Student: The target is a bacterial SnoaL-like domain-containing protein.

Target sequence: MQTAKTPAQLASFVSPQMVKEKRRDDWLALFAEDGVVQDPVGPSPFDPSGQGHRGKAAIAGFYDNIISKGGDFDFTIHASYPCGDECANVWVGRTTGPDGTVNETPMVTIYKVDSAGKILSLRAFWDFSRLLERMGN

Starting minibinder sequence: EEEEEEEEEREELLRKLRRLLRELEEAKERVDEGSPKSRIIEYLIRIVKKVLKLISSGNNIWLLKFLARFLIIYASAFVERIRE

Folding the sequences together gives this model.
């Protein structure tokens, strides 16, 4: 893991690491009380209205219902662009299920933090339909 | 026995997904054509149909079943709000 240059970039590196290590409470502690997670951004099967998982209770629900049950998680950050209180990363998330199936999801994520370095917004851009198409192969 | 449990899980998922599809089709009739809600419902219908096709053809990948379960949870909750 490269050394982070800003609080936003630090949050963007630590967040997926806490997920990989299955550190639920440490991951949740990264978020501001009024933080928002959109994963993926826009209306999706995980968020049909597209309004996001708003507040720590909703973010914890997203972790408990989806992240914690998504198998073993690993990741590779290909590029990271810190800009002020935001950071954009180009990266791949990798999940390995108990059947040994590996799924790689290329993404762009944008983190925004408050003055204390807590995540105000995590927006993950990836294509749910393409995920289903890969399973058909 | 493990094969029987996997087949039971698959049949349960198919039943729940077919029910969800019917509920989405009914919900579509309750909203204005072309509205934001109508577009969300149409999107969810397309996804449910893709997942149904994959599971029906014998696809038993853990990730597919995982996604199917959360599709059922979140889309059903969305449909219930439209009924209210």
């Amino acid at each position: 893991m490269q050394t982070a240059k800003t609080p936003a970039q630090l949050a963007s590196f630590v967040s997926p690491q806490m997920v990989k290590e299955k550190r639920r409470d440490d991951w949740l502690a990264l978020f501001a009380e009024d933080g928002v997670v959109q994963d993926p951004v826009g209306p999706s099967p995980f968020d049909p209205s597209g309004q996001g998982h708003r507040g720590k209770a909703a973010i914890a629900g997203f972790y408990d219902n989806i992240i914690s049950k998504g198998g073993d998680f690993d990741f590779t950050i290909h590029a990271s662009y810190p800009c002020g209180d935001e950071c954009a990363n180009v990266w791949v998330g990798r999940t390995t299920g108990p059947d040994g199936t590996v799924n790689e999801t290329p993404m762009v994520t944008i983190y925004k933090v408050d003055s204390a370095g807590k995540i105000l917004s995590l927006r993950a851009f990836w294509d749910f339909s393409r995920l289903l198409e890969r399973m058909g192969n | 026995e493990e094969e029987e449990e996997e087949e039971e899980e698959r049949e349960e998922l198919l039943r729940k997904l077919r029910r969800l599809l019917r509920e989405l089709e009914e919900a579509k009739e309750r909203v204005d054509e072309g509205s934001p809600k109508s577009r969300i419902i149409e999107y969810l219908i397309r996804i449910v149909k893709k997942v149904l096709k994959l599971i029906s053809s014998g696809n038993n990948i853990w990730l597919l079943k995982f996604l199917a379960r959360f599709l059922i949870i979140y889309a059903s909750a969305f449909v219930e709000r439209i009924r209210e």

Tutor: Every structure and every verdict on binding here comes from a computed prediction of the interface, not a measurement.

Student: What does Y74N do? On the binder's third helix, Tyr74 packs against the target's Phe46, Pro48 and Ile66 and hydrogen-bonds to Asn65.

Tutor: It is computed to be favorable, so this design becomes the parent, the one later replacements build on. Asn74 keeps Pro48 and hydrogen-bonds to the target backbone at Pro45, while binder Lys50 gains a salt bridge to target Glu133. A short amide probably suits the backbone of this loop.

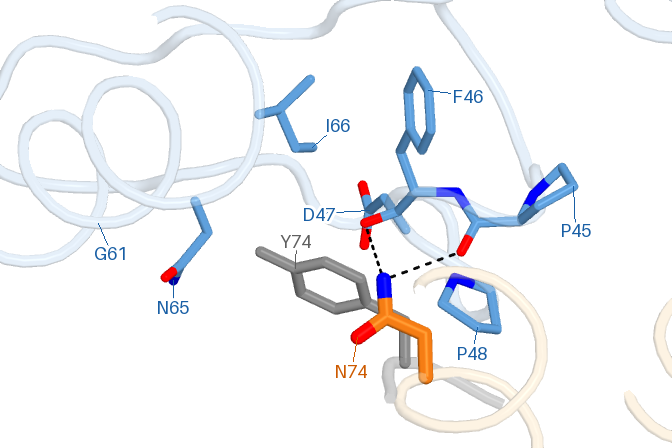
Y74N near target Pro45, Phe46, Pro48 and Asn65, with the old side chain gray, the new one orange and target residues blue. These views use one predicted model apiece and draw its polar contacts as dashes; the discussion ignores those that don't recur across predictions.

Student: What if N74R replaces that asparagine, with its Pro45 hydrogen bond and Pro48 contact?

Tutor: The predicted effect is negative. Arg74 only grazes target Pro45, Phe46 and Pro48, and the hydrogen bond disappears. Its polar end likely sits too far out to take the amide's place.

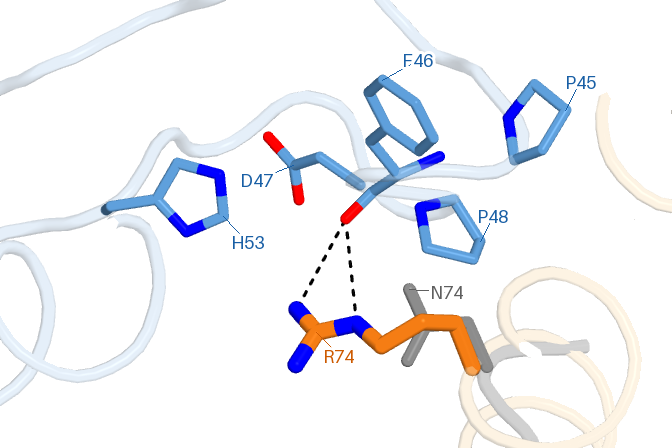
N74R beside target Pro45, Phe46 and Pro48.

Student: On the binder's second helix, Tyr43 lies against target Ser44 and Pro45. How does Y43E fare?

Tutor: It brings a predicted loss. Glu43 keeps only Pro45, neighboring contacts shift, and the Lys50 salt bridge goes. A carboxylate is probably a poor substitute for a ring against proline.

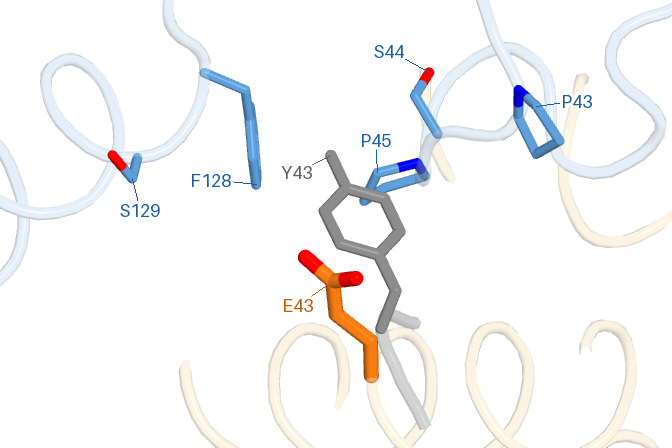
Y43E with target Ser44, Pro45 and Phe128.

Student: And L64M, where the binder's third helix meets target Met135?

Tutor: That is computed to be unfavorable. Met64 still touches Met135, and binder Leu67 now does too, but the Lys50 salt bridge is absent. The local contacts don't explain the result.

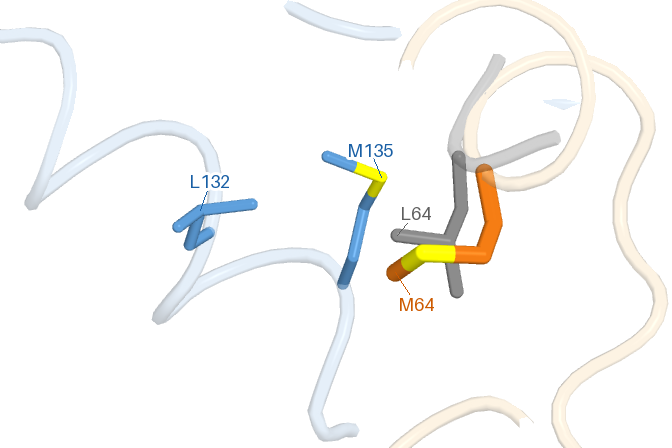
L64M next to target Leu132 and Met135.

Student: Ile40, on the second helix, rests on target Pro43 and Pro48. What happens with I40F?

Tutor: The result is a predicted loss. Phe40 keeps both prolines and adds Ser44, yet binder Tyr43 loses Ser44 and Asn74 loses its hydrogen bond. The larger ring may disturb how its neighbors meet the loop.

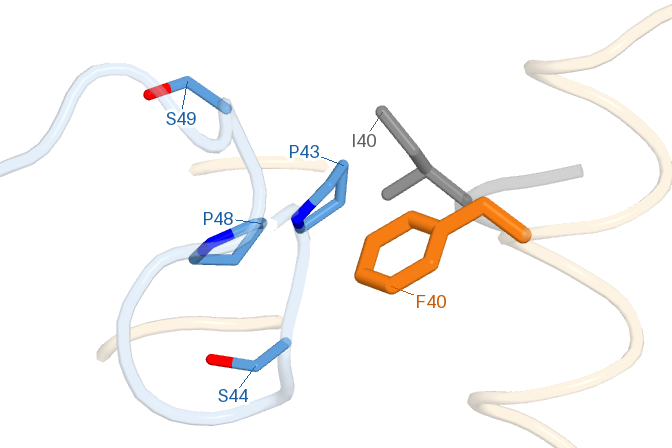
I40F among target Pro43, Ser44 and Pro48.

Student: What about L67N? That third-helix leucine touches target Phe46, Phe128 and Leu131.

Tutor: Its predicted effect is negative, and Asn67 retains only Phe128. These target residues form a hydrophobic patch, where an amide would likely shed water without finding a hydrogen-bond partner.

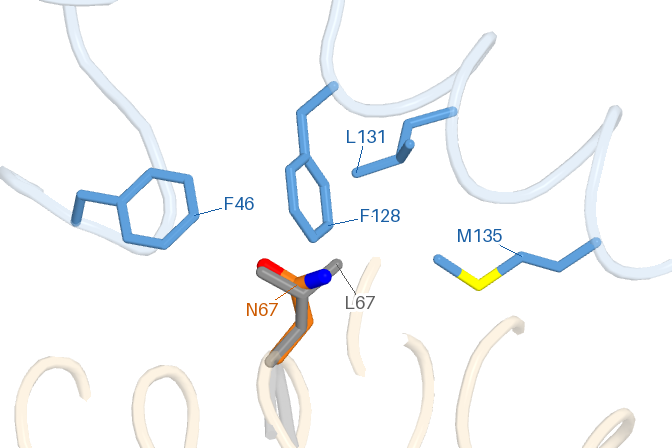
L67N facing target Phe46, Phe128 and Leu131.

Student: Asn60, in the loop before the binder's third helix, just brushes target Asp99. Does N60Y matter?

Tutor: It is computed to be unfavorable. Tyr60 finds no lasting partner, and binder Ile61 leaves target Met135. The loop's shape may depend on asparagine, though the contacts say little.

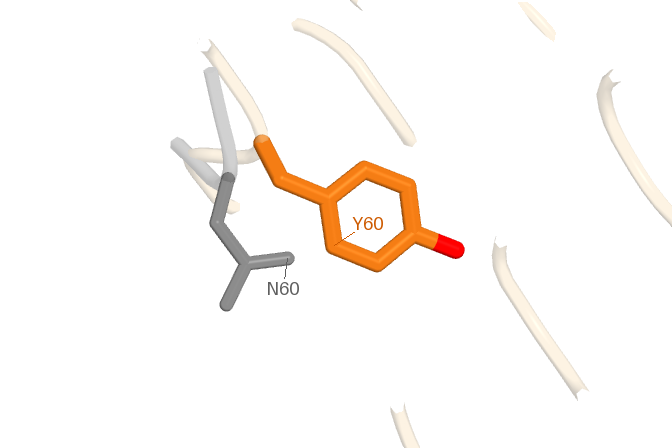
N60Y, with no target residue near enough to be drawn.

Student: Suppose L63F, N74Y and A75K come together on the third helix. Leu63 contacts target Asn103 and Met135, Asn74 holds the Pro45 backbone, and Ala75 grazes Pro48.

Tutor: That design shows a large predicted loss. Phe63 trades Asn103 for Leu131, neither Tyr74 nor Lys75 makes a stable contact, and binder Leu67 loses target Phe46 and Leu131. Tyr74 was well engaged in the starting design, so the combination may unseat the helix, but no single replacement can be blamed.

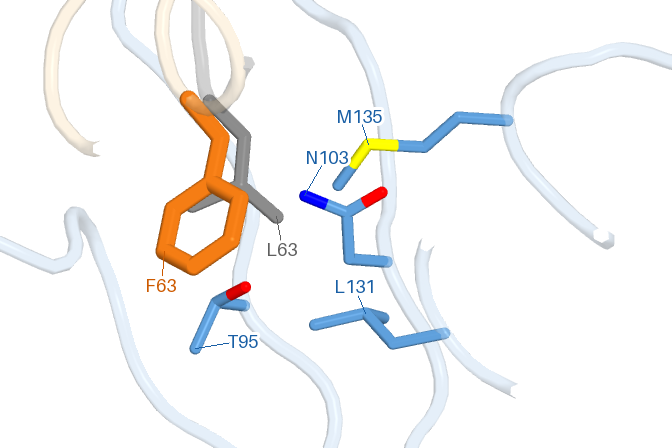
L63F with target Asn103, Leu131 and Met135.

Student: Back in the binder's loop, Asn59 hydrogen-bonds to the backbone of target Met135. What does N59D do?

Tutor: The predicted effect is strongly negative. Asp59 hardly reaches Met135, and the Lys50 salt bridge and Asn74 hydrogen bond vanish too. Asparagine can donate a hydrogen bond to a backbone carbonyl, whereas charged aspartate cannot, which probably explains why so similar a shape costs so much.

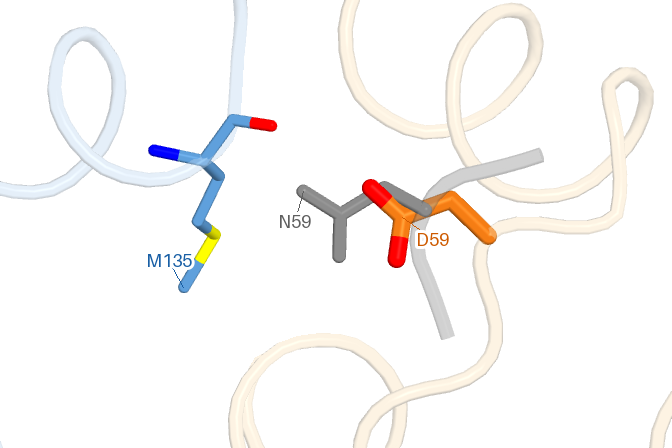
N59D beside target Met135.

Student: How about F66I, F70L and N74D, all on the third helix? Phe66 lies on target Lys69 and Gly70, Phe70 on Phe46, Asn65 and Ile66, and Asn74 on Pro45 and Pro48.

Tutor: Together they are computed to be unfavorable. Ile66 on the binder only skims Lys69, Leu70 keeps just Phe46, and Asp74 keeps Pro48 without the hydrogen bond. Smaller side chains and a missing donor could each contribute.

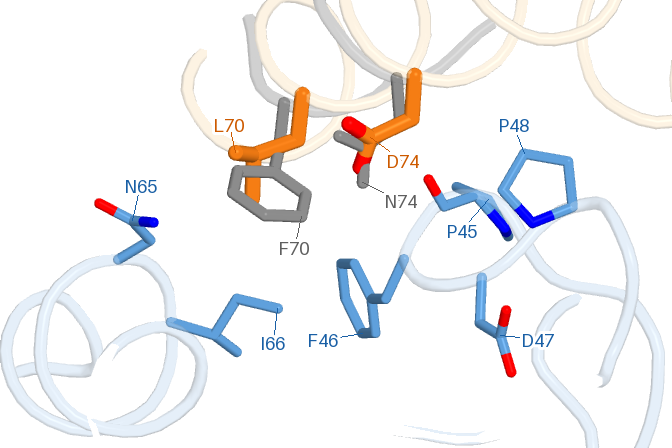
F70L and N74D near target Pro45, Phe46, Pro48 and Ile66.

Student: Take L64K, F66M and F78Y along the same helix. Leu64 meets target Met135, Phe66 meets Lys69 and Gly70, and Phe78 meets Pro48.

Tutor: This gives a predicted loss. All three keep their partners, and Tyr78 adds target Ser49. However, binder Asn59 loses its hydrogen bond, Lys50 its salt bridge, and Val51 its contact with target Leu132. Those indirect changes may outweigh the preserved packing.

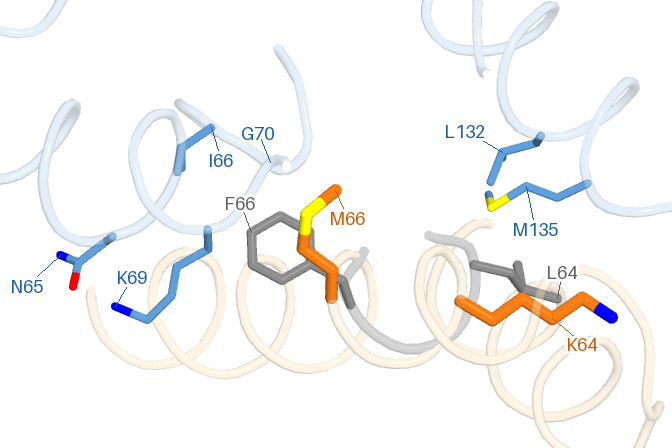
F66M and L64K with target Lys69, Gly70 and Met135.

Student: What about F70W alone, where the phenylalanine contacts target Phe46, Asn65 and Ile66?

Tutor: The predicted effect is negative, although Trp70 keeps all three and hydrogen-bonds to the Asn65 backbone. Binder Ile61 slips off target Met135, but the contacts offer no clear explanation. An extra hydrogen bond doesn't guarantee a better prediction.

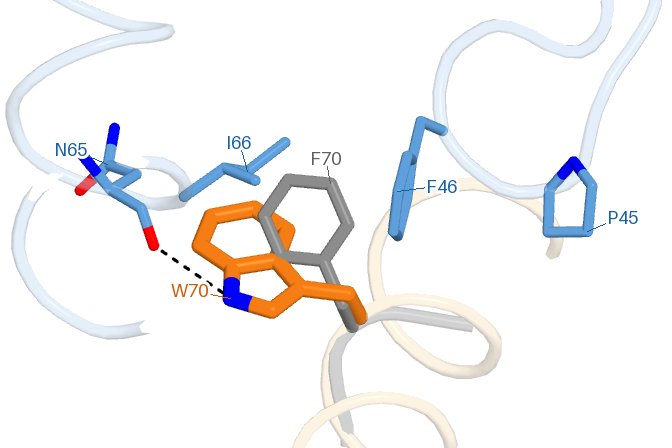
F70W against target Phe46, Asn65 and Ile66.

Student: Val51, on the second helix, touches target Leu132. What comes of V51A?

Tutor: It is computed to be about neutral, and the parent keeps valine. Ala51 scarcely reaches Leu132, and binder Lys50 stops packing there, suggesting that this contact contributes little.

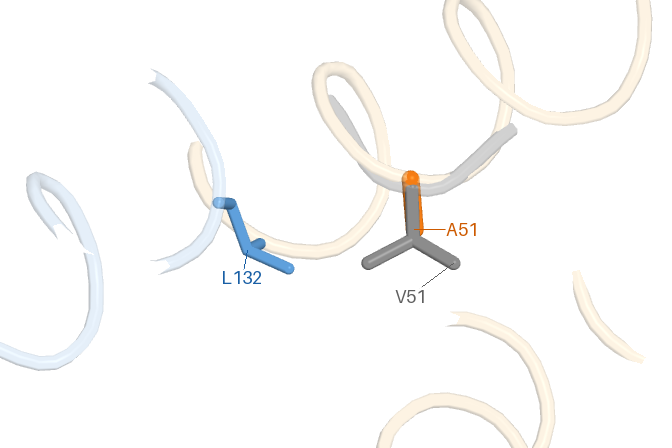
V51A next to target Leu132.

Student: What if I40V, Y43K and F66W are combined? Ile40 contacts target Pro43 and Pro48, Tyr43 contacts Ser44 and Pro45, and Phe66 contacts Lys69 and Gly70.

Tutor: A large predicted loss follows. Trp66 adds target Phe46 and Ile66, but Val40 keeps only Pro48 and Lys43 has no consistent partner. The Asn74 hydrogen bond and Lys50 salt bridge also go. A looser hold on the proline-rich loop is plausible, though the three effects can't be separated.

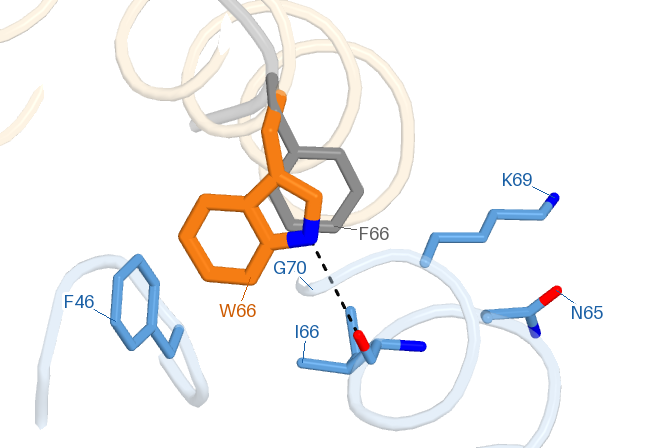
F66W with target Phe46, Ile66, Lys69 and Gly70.

Student: And F66W with L44I and L71F? Phe66 again starts on target Lys69 and Gly70, Leu44 on the second helix grazes Pro45 and Pro48, and Leu71 on the third touches Pro45.

Tutor: That is computed to be strongly unfavorable. Ile44 packs on Pro48, Trp66 hydrogen-bonds to the target backbone at Ile66 and Lys69, and Phe71 adds Phe46 and Phe128. Meanwhile, binder Tyr43 loses both its contacts and Lys50 its salt bridge. The added bulk may shift the binder. Both designs with Trp66 fare much worse, but neither isolates it.

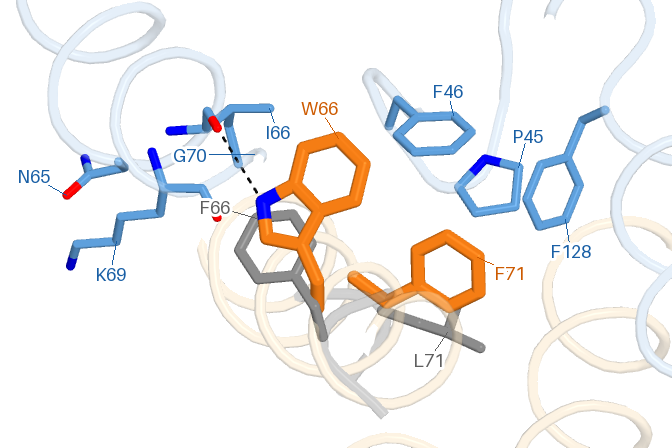
F66W and L71F among target Pro45, Phe46, Lys69 and Phe128.

Student: Consider I40T, A75V and F78Y. Ile40 sits on target Pro43 and Pro48, Ala75 brushes Pro48, and Phe78 packs against it.

Tutor: The predicted effect is positive, and all three pass into the new parent. Thr40 keeps Pro43, Val75 grazes Pro45, and Tyr78 stays on Pro48. Binder Tyr43 leaves Ser44 and Pro45 to hydrogen-bond with target Asp127, while Leu44 settles on Pro45 and Lys50 reaches Ser129. That rearrangement may explain the gain, but the credit belongs to the set.

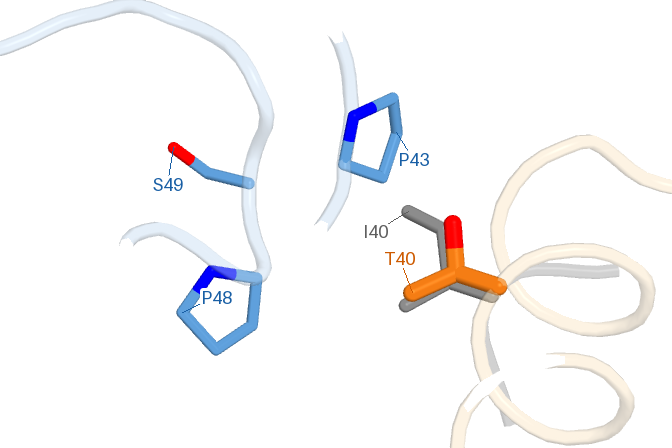
I40T near target Pro43, Pro48 and Ser49.

Student: With Leu44 now against target Pro45, what does L44F do?

Tutor: It yields a predicted gain and is kept. Phe44 spans target Pro43, Ser44 and Pro48. Binder Tyr43 adds a hydrogen bond to the Phe128 backbone, and Asn74 regains a Pro48 contact missing in the parent. Aromatic rings pack well against proline, and position 44 seems better placed for one than position 40 was.

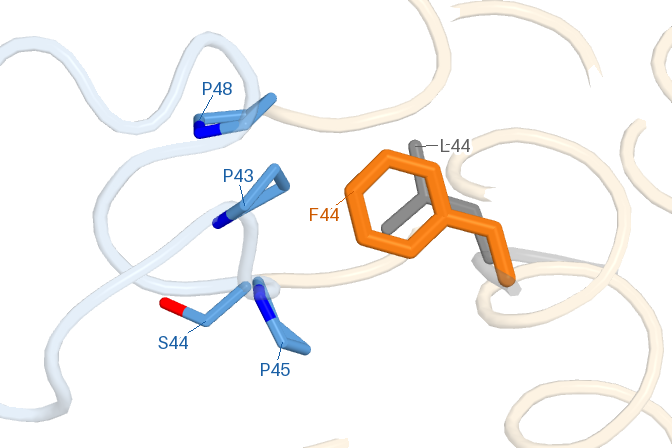
L44F with target Pro43, Ser44, Pro45 and Pro48.

Student: Which design is best overall?

Tutor: The one carrying I40T, L44F, Y74N, A75V and F78Y. Its modelled interface is confident, and its predicted gain over the start is large.

Final sequence: EEEEEEEEEREELLRKLRRLLRELEEAKERVDEGSPKSRTIEYFIRIVKKVLKLISSGNNIWLLKFLARFLIINVSAYVERIRE

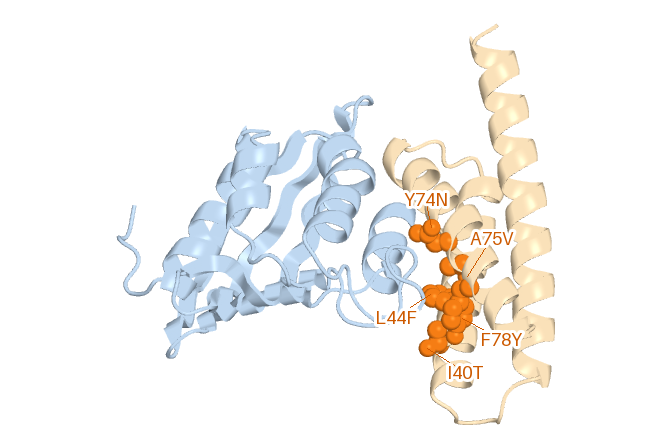
The final complex, with the target pale blue, the binder pale orange and side chains that differ from the start as orange spheres.

Student: So what does this target want from a binder?

Tutor: The predictions favor covering its proline-rich loop, from Pro43 to Pro48, with an aromatic ring at binder position 44, supported by Thr40, Leu71 and Tyr78. They favor short amides at binder positions 59 and 74, bonding to the target backbone at Met135 and Pro45. Binder Tyr43 reaches target Asp127 and Phe128, and Lys50 pairs with Glu133, though that bridge comes and goes.

The hydrophobic face around target Phe46, Phe128, Leu131 and Met135 is well served by binder leucines at 63, 64 and 67. Phenylalanines at 66 and 70 cover the target stretch from Ile66 to Gly70. Binder Trp62 also lies against target Gly70, Pro98 and Asp99, but its importance is untested.

The predictions disfavor aspartate at 59, arginine at 74, glutamate at 43, a polar amide at 67, methionine at 64, and larger rings at 40, 60 or 70. Added contacts often come at the expense of others, so they favor side chains that fit while leaving the backbone hydrogen bonds intact.